# Interface edits in a nanobody designed against the OTU domain of yeast OTU1

The starting design is a 120-residue nanobody (VHH) for which modelling finds no reliable placement on its target, the OTU domain of ubiquitin thioesterase OTU1 from *Saccharomyces cerevisiae*. All structures and binding effects described here are inferred by computation, not measured.

Target sequence: LSVHPVLDDNSCLFHAIAYGIFKQDSVRDLREMVSKEVLNNPVKFNDAILDKPNKDYAQWILKMESWGGAIEIGIISDALAVAIYVVDIDAVKIEKFNEDKFDNYILILFNGIHYDSLTMN

Starting design: QGQLVESGGGLVQPGGSLRLSCADAGDTRRSYFMAWYRQAPGKERELVARIFMRGYAIYADFVKGRFTISRDNAKSTLYLQMNSLKPEDTAMYYCARADRLYSDREYDYWGQGTRVTVSA

Predicted starting complex, target first:
Amino acid sequence: LSVHPVLDDNSCLFHAIAYGIFKQDSVRDLREMVSKEVLNNPVKFNDAILDKPNKDYAQWILKMESWGGAIEIGIISDALAVAIYVVDIDAVKIEKFNEDKFDNYILILFNGIHYDSLTMN
Amino acid sequence: QGQLVESGGGLVQPGGSLRLSCADAGDTRRSYFMAWYRQAPGKERELVARIFMRGYAIYADFVKGRFTISRDNAKSTLYLQMNSLKPEDTAMYYCARADRLYSDREYDYWGQGTRVTVSA
């Protein structure tokens, strides 16, 4: 396993995922993907799930200062047909997204506040 | 064994349009992503657009909304709609297919290319 450090900013989740899948930065594209999916699926992404009105969340996640989390990981995993494993060294666990659904996968590292990409050697 | 055959290239005036096709003559198996690349004389091959199995697409910055990648899974065909063509788009255009995210090669199959020439 090799850690690929990404920019330590509010978009680090998106940087880590973009590096793992695209080998380049695609933060804006990923945020737009999430925003459209939230907007297009208001029953699944309702106010209770989002802790925010659906349309407000869709606009909120477009902002570069907005932190991404489990909702974003799940949407990206499904849209790109890739399993995502979050190696959480703070909680000492691995959170898995679509691990039984897709053969392709990426690993990301989470330390409680920051995401980086992990690559297999 | 999958084979990729491009078509639709040709000579076109600036501002014109072309639609490139890439027929996948192999099995009807899922690819993870497909892409269009181009190579102008004396230059390195460069990504034009990539489309993932569920339809998400990424474009190079130079495309600037002029091209659209798409695929018809029922026909096993990848397309590149090219509008507002410029002389700098002159190149050999190749399609490529990757069956997995990780492999010894970035792409498992490449086509032989179709030539696009944009000139007055």

Residues are numbered sequentially along each chain, not by an antibody scheme. Every edit is made in the binder, on the best design so far, which is called the template.

## 1. Y32L/R54I/I58Y/L101T

The Y32L/R54I/I58Y/L101T design is set against the template, and its predicted binding is inferior. CDR1 loses an aromatic ring, CDR2 loses a positive charge and gains a tyrosine, and a CDR3 leucine becomes smaller and more polar. Neither binder is placed reliably, so the loss cannot be traced to a contact or to any one edit. The starting design remains the template.

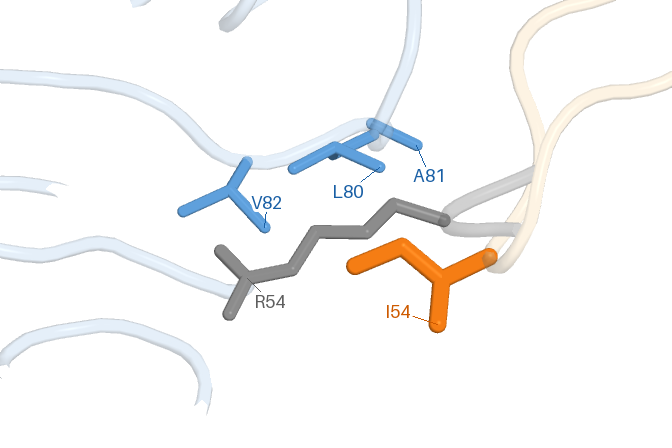
R54I near target L80, A81 and V82, with the old binder laid onto the new pose (old side chain gray, new side chain orange, target residues blue). In every panel, a dashed line is a polar contact in that particular model; the discussion ignores those that don't recur across predictions.

## 2. I58L/D99Y/R100T/Y102V

Modelling suggests that, upon I58L/D99Y/R100T/Y102V, affinity stays about the same. A conservative CDR2 exchange accompanies the removal of two opposite charges and the relocation of a tyrosine in CDR3. The pose remains uncertain, and the edits may be individually neutral or may offset one another. None is carried forward.

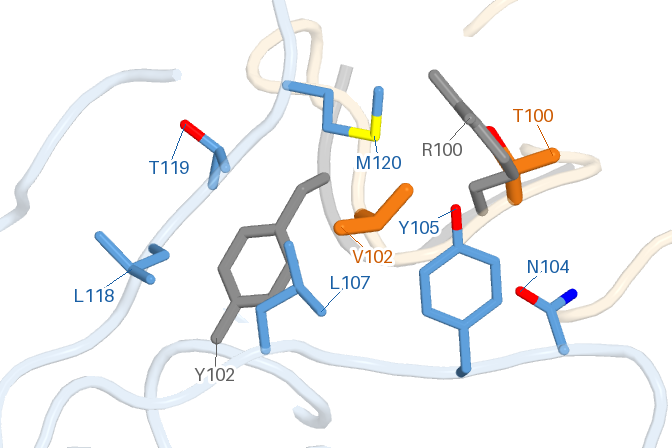
Y102V and R100T with target N104, Y105, L107, L118, T119 and M120, with the old binder laid onto the new pose.

## 3. L101F

For L101F versus the template, the prediction is weaker binding. This CDR3 side chain stays hydrophobic but becomes a larger, flat ring. No dependable contacts are available, although the result suggests that hydrophobicity alone is not enough here. Leucine is retained.

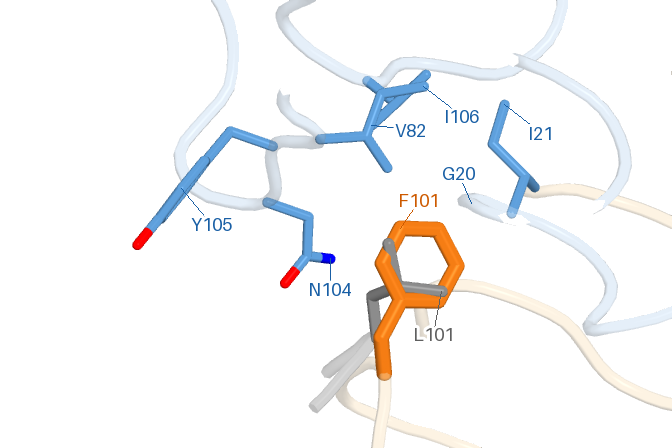
L101F with target G20, I21, V82, N104, Y105 and I106.

## 4. L101N

Compared with the template, L101N is computed to bind less well. Asparagine is close to leucine in size but polar. With the pose unresolved, any explanation is tentative, but this result and L101F together suggest that binder position 101 needs both the shape and the nonpolar character of leucine. The edit is dropped.

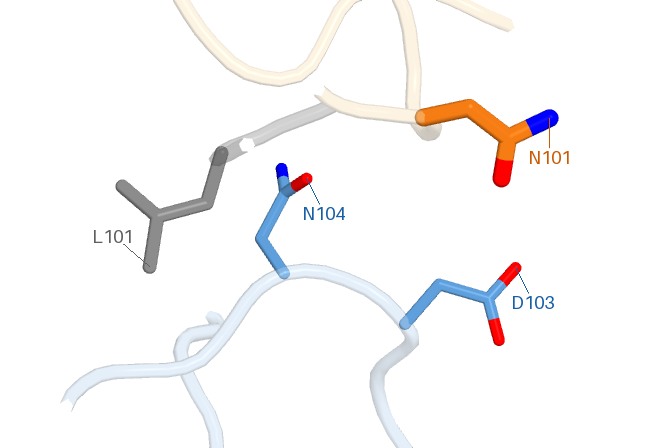
L101N with target D103 and N104, with the old binder laid onto the new pose.

## 5. Y56G

Upon Y56G, the binder loses affinity in the model. Glycine removes the ring and hydroxyl from this CDR2 position and makes the backbone more flexible. Either change could be costly, and the uncertain placement cannot distinguish them. The template keeps Y56.

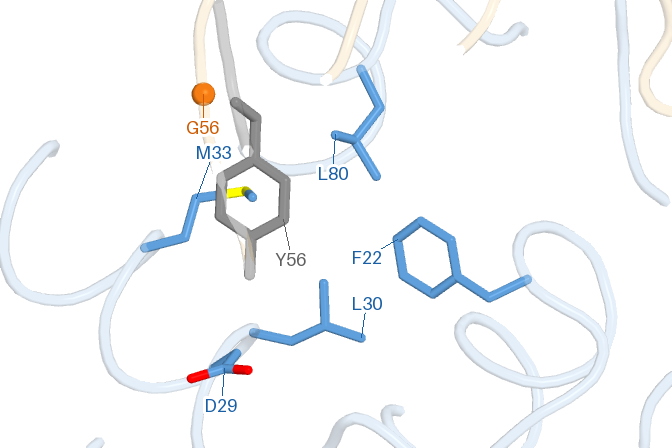
Y56G with target F22, D29, L30, M33 and L80.

## 6. D99S

For D99S, predicted binding is worse than for the template. A CDR3 carboxylate gives way to a small, neutral hydroxyl group. The aspartate might support the shape of the loop, but there are no reliable contacts to explain the result. The template is unchanged.

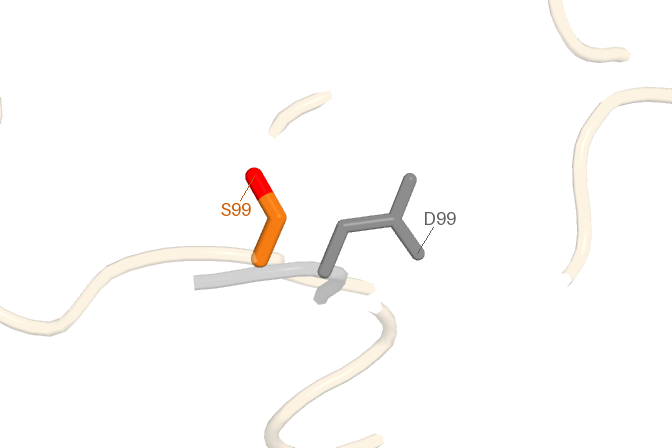
D99S, with no target residue close enough to be drawn.

## 7. T28I/Y32W/M53K/R105G

The T28I/Y32W/M53K/R105G design is indistinguishable from the template in predicted binding. CDR1 becomes more hydrophobic while staying aromatic at position 32, CDR2 gains a positive charge, and CDR3 loses one. The binder still has no settled orientation, and the individual effects cannot be separated. This combination is not adopted.

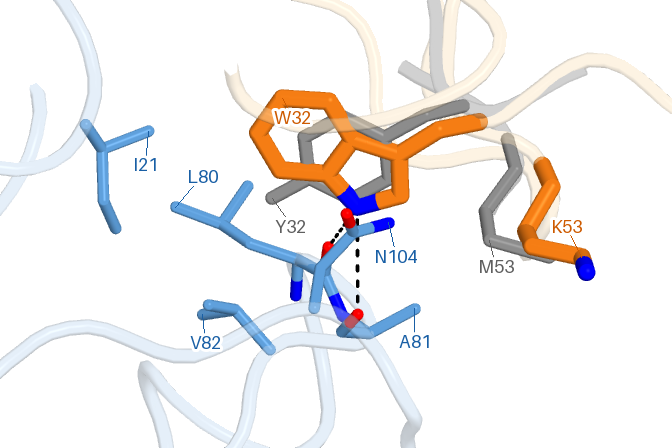
Y32W and M53K with target I21, L80, A81, V82 and N104.

## 8. I58Y

Modelling suggests that I58Y lowers affinity. This CDR2 edit, part of design 1, is now seen alone and may have contributed to that earlier loss. It adds both bulk and a polar hydroxyl, and without a trustworthy pose neither can be singled out. The template keeps I58.

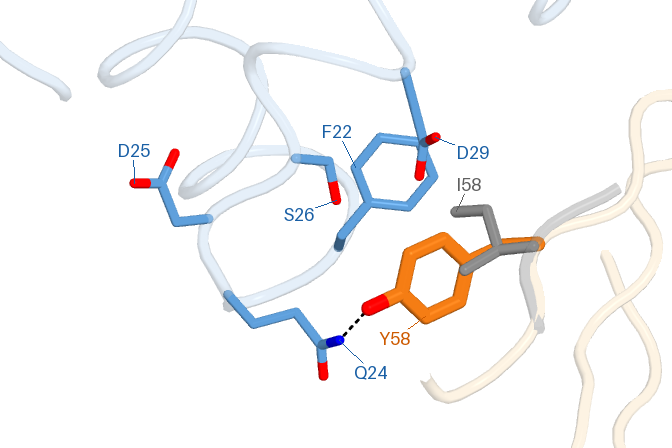
I58Y with target F22, Q24, D25, S26 and D29.

## 9. M53I

For M53I against the template, the prediction is better binding. The binder now adopts a defined pose, in which I53 of CDR2 only grazes target A81. So slight a contact hardly explains the gain. One possibility is that β-branched isoleucine restrains the loop more than flexible methionine does. This design becomes the template.

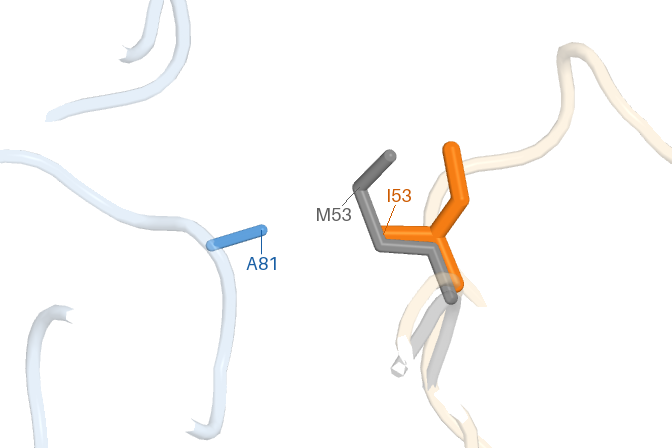
M53I beside target A81.

## 10. F33Y

The F33Y design is set against the new template, and its predicted binding is superior. Neither ring at this CDR1 position makes a persistent contact with the target. Elsewhere, binder R50 gains a hydrogen bond to the backbone of target F22, so the added hydroxyl may act indirectly, by adjusting nearby side chains. F33Y is carried forward with M53I.

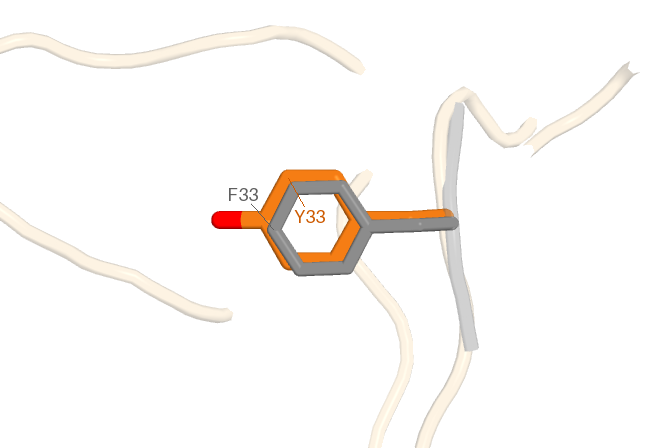
F33Y, with no target residue near enough to be shown.

## 11. T28I/R54T/I58F/R105G

Upon T28I/R54T/I58F/R105G, the binder shows a large gain in modelled affinity. In the template, R54 of CDR2 forms a salt bridge with target D78, hydrogen-bonds to its backbone and rests against target A79, A81 and F102, but it also lies near the positive charge of target K101. The compact, neutral T54 avoids that repulsion, stays against A79 and A81, and hydrogen-bonds to the A79 backbone.

Binder I58 meets only target F22, whereas F58 also reaches target D29 and L80, plausibly covering the hydrophobic surface more fully. The contrast with I58Y could reflect the absent hydroxyl or the different template. Binder position 28 makes no lasting contact before or after, and G105 brushes target K23 where R105 had no stable partner.

Binder Y56 also trades a hydrogen bond to the backbone of target D29 for one to target E37, and gains packing against A79. Binder D61 forms a salt bridge with target R28, while the bond from binder R50 to target F22 disappears. The contacts point toward CDR2, but no edit is isolated, and all four pass into the template together.

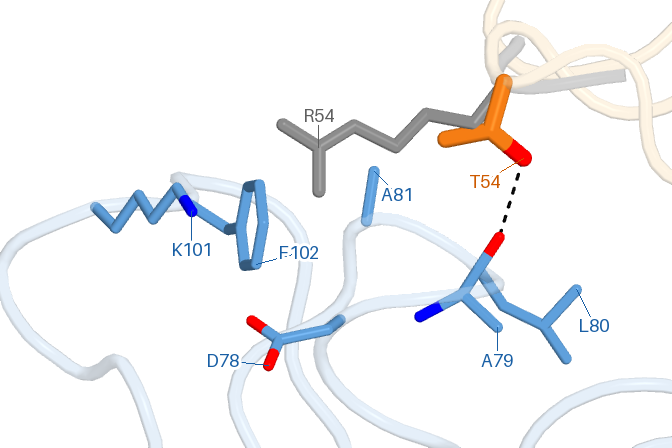
R54T with target D78, A79, L80, A81, K101 and F102.

## 12. R100H

For R100H versus the template, predicted binding is equivalent. Arginine and histidine at this CDR3 position both make only glancing contact with target N104. Binder T54 gains packing against target L80, while framework residues D61 and K64 lose their salt bridges to target R28 and D29, respectively. Binder K64 also leaves the vicinity of the like-charged R28. These shifts appear to be minor or to cancel, and the template keeps R100.

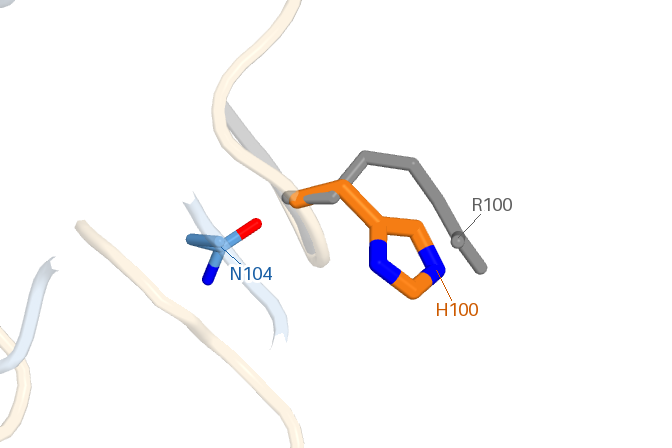
R100H beside target N104.

## 13. R100Y

Set against the template, R100Y shows no clear difference in computed binding. Tyrosine likewise only skims target N104. Binder K64 gains a salt bridge with target E32 and moves away from target R28, which loses its pairing with binder D61. Three quite different side chains thus fare alike, suggesting that position 100 is peripheral. The edit is not retained.

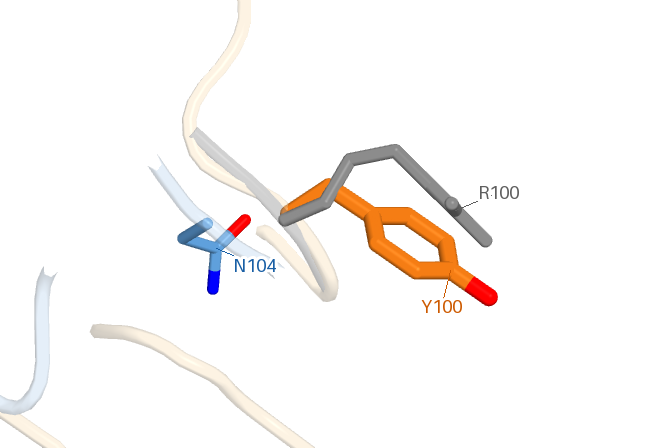
R100Y beside target N104.

## 14. Y32E

Modelling suggests that, upon Y32E, affinity falls sharply. Y32 of CDR1 hydrogen-bonds to the backbone of target L80 and lies against target A81 and N104. Glutamate still meets N104 and hydrogen-bonds to it, but loses L80 and A81. A carboxylate can neither donate a hydrogen bond as the tyrosine hydroxyl can nor replace the surface of the ring, which probably accounts for much of the loss.

The backbone hydrogen bond between binder L101 and target N104 also disappears, as do the charge contacts of binder K64. New contacts from binder R50 to target F22 and S26, and from binder T54 to target L80, do not compensate. The template keeps Y32.

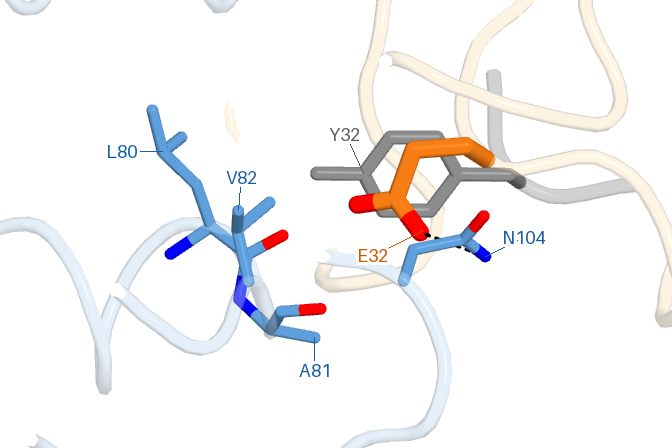
Y32E with target L80, A81, V82 and N104.

## 15. I53L

For I53L, the prediction is binding on a par with the template. Leucine sits more fully against target A81 than isoleucine does, while binder D61 and K64 lose their charge contacts with target R28 and D29. Because leucine is not β-branched, the earlier gain over methionine may instead reflect a more general preference for a compact aliphatic side chain. I53 is retained.

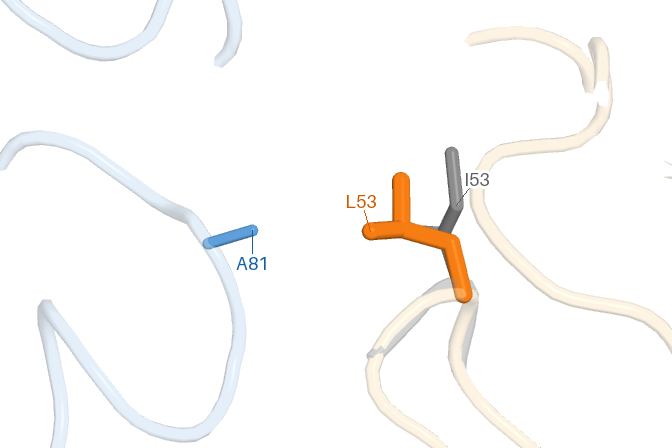
I53L beside target A81.

## The final design and what the target favors

The best design overall is design 11, which carries T28I/F33Y/M53I/R54T/I58F/R105G. It is predicted to bind far better than the starting design, and its interface is modelled with confidence.

Final design: QGQLVESGGGLVQPGGSLRLSCADAGDIRRSYYMAWYRQAPGKERELVARIFITGYAFYADFVKGRFTISRDNAKSTLYLQMNSLKPEDTAMYYCARADRLYSDGEYDYWGQGTRVTVSA

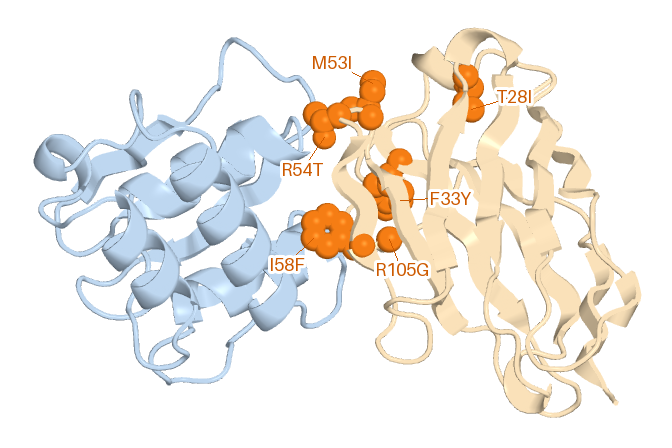
The final complex, with the target in pale blue, the binder in pale orange and the side chains that differ from the start as orange spheres.

The predictions favor a binder that covers the hydrophobic surface formed by target I21, F22, M33, A79, L80 and A81 and hydrogen-bonds to the exposed backbone around it. CDR2 supplies much of this cover. Binder F52 and F58 place nonpolar rings against target F22 and L80, Y56 combines packing with a hydrogen bond to target E37, and the small, neutral T54 bonds to the backbone of target A79. In CDR1, Y32 offers a ring to target A81 and N104 and a hydrogen bond to the L80 backbone. In CDR3, L101 fits against target I21 and N104, and backbone hydrogen bonds link binder L101 and Y102 to target N104 and K23, respectively.

The predictions also favor isoleucine or leucine at binder position 53 and tyrosine at 33, despite limited or no direct contact. Position 100 is tolerant, and the framework salt bridges can be lost with little computed effect. The clearest edit to avoid is glutamate at position 32. Glycine at 56, tyrosine at 58, serine at 99, and phenylalanine or asparagine at 101 are also disfavored, although these were assessed only on the starting design, whose pose is uncertain.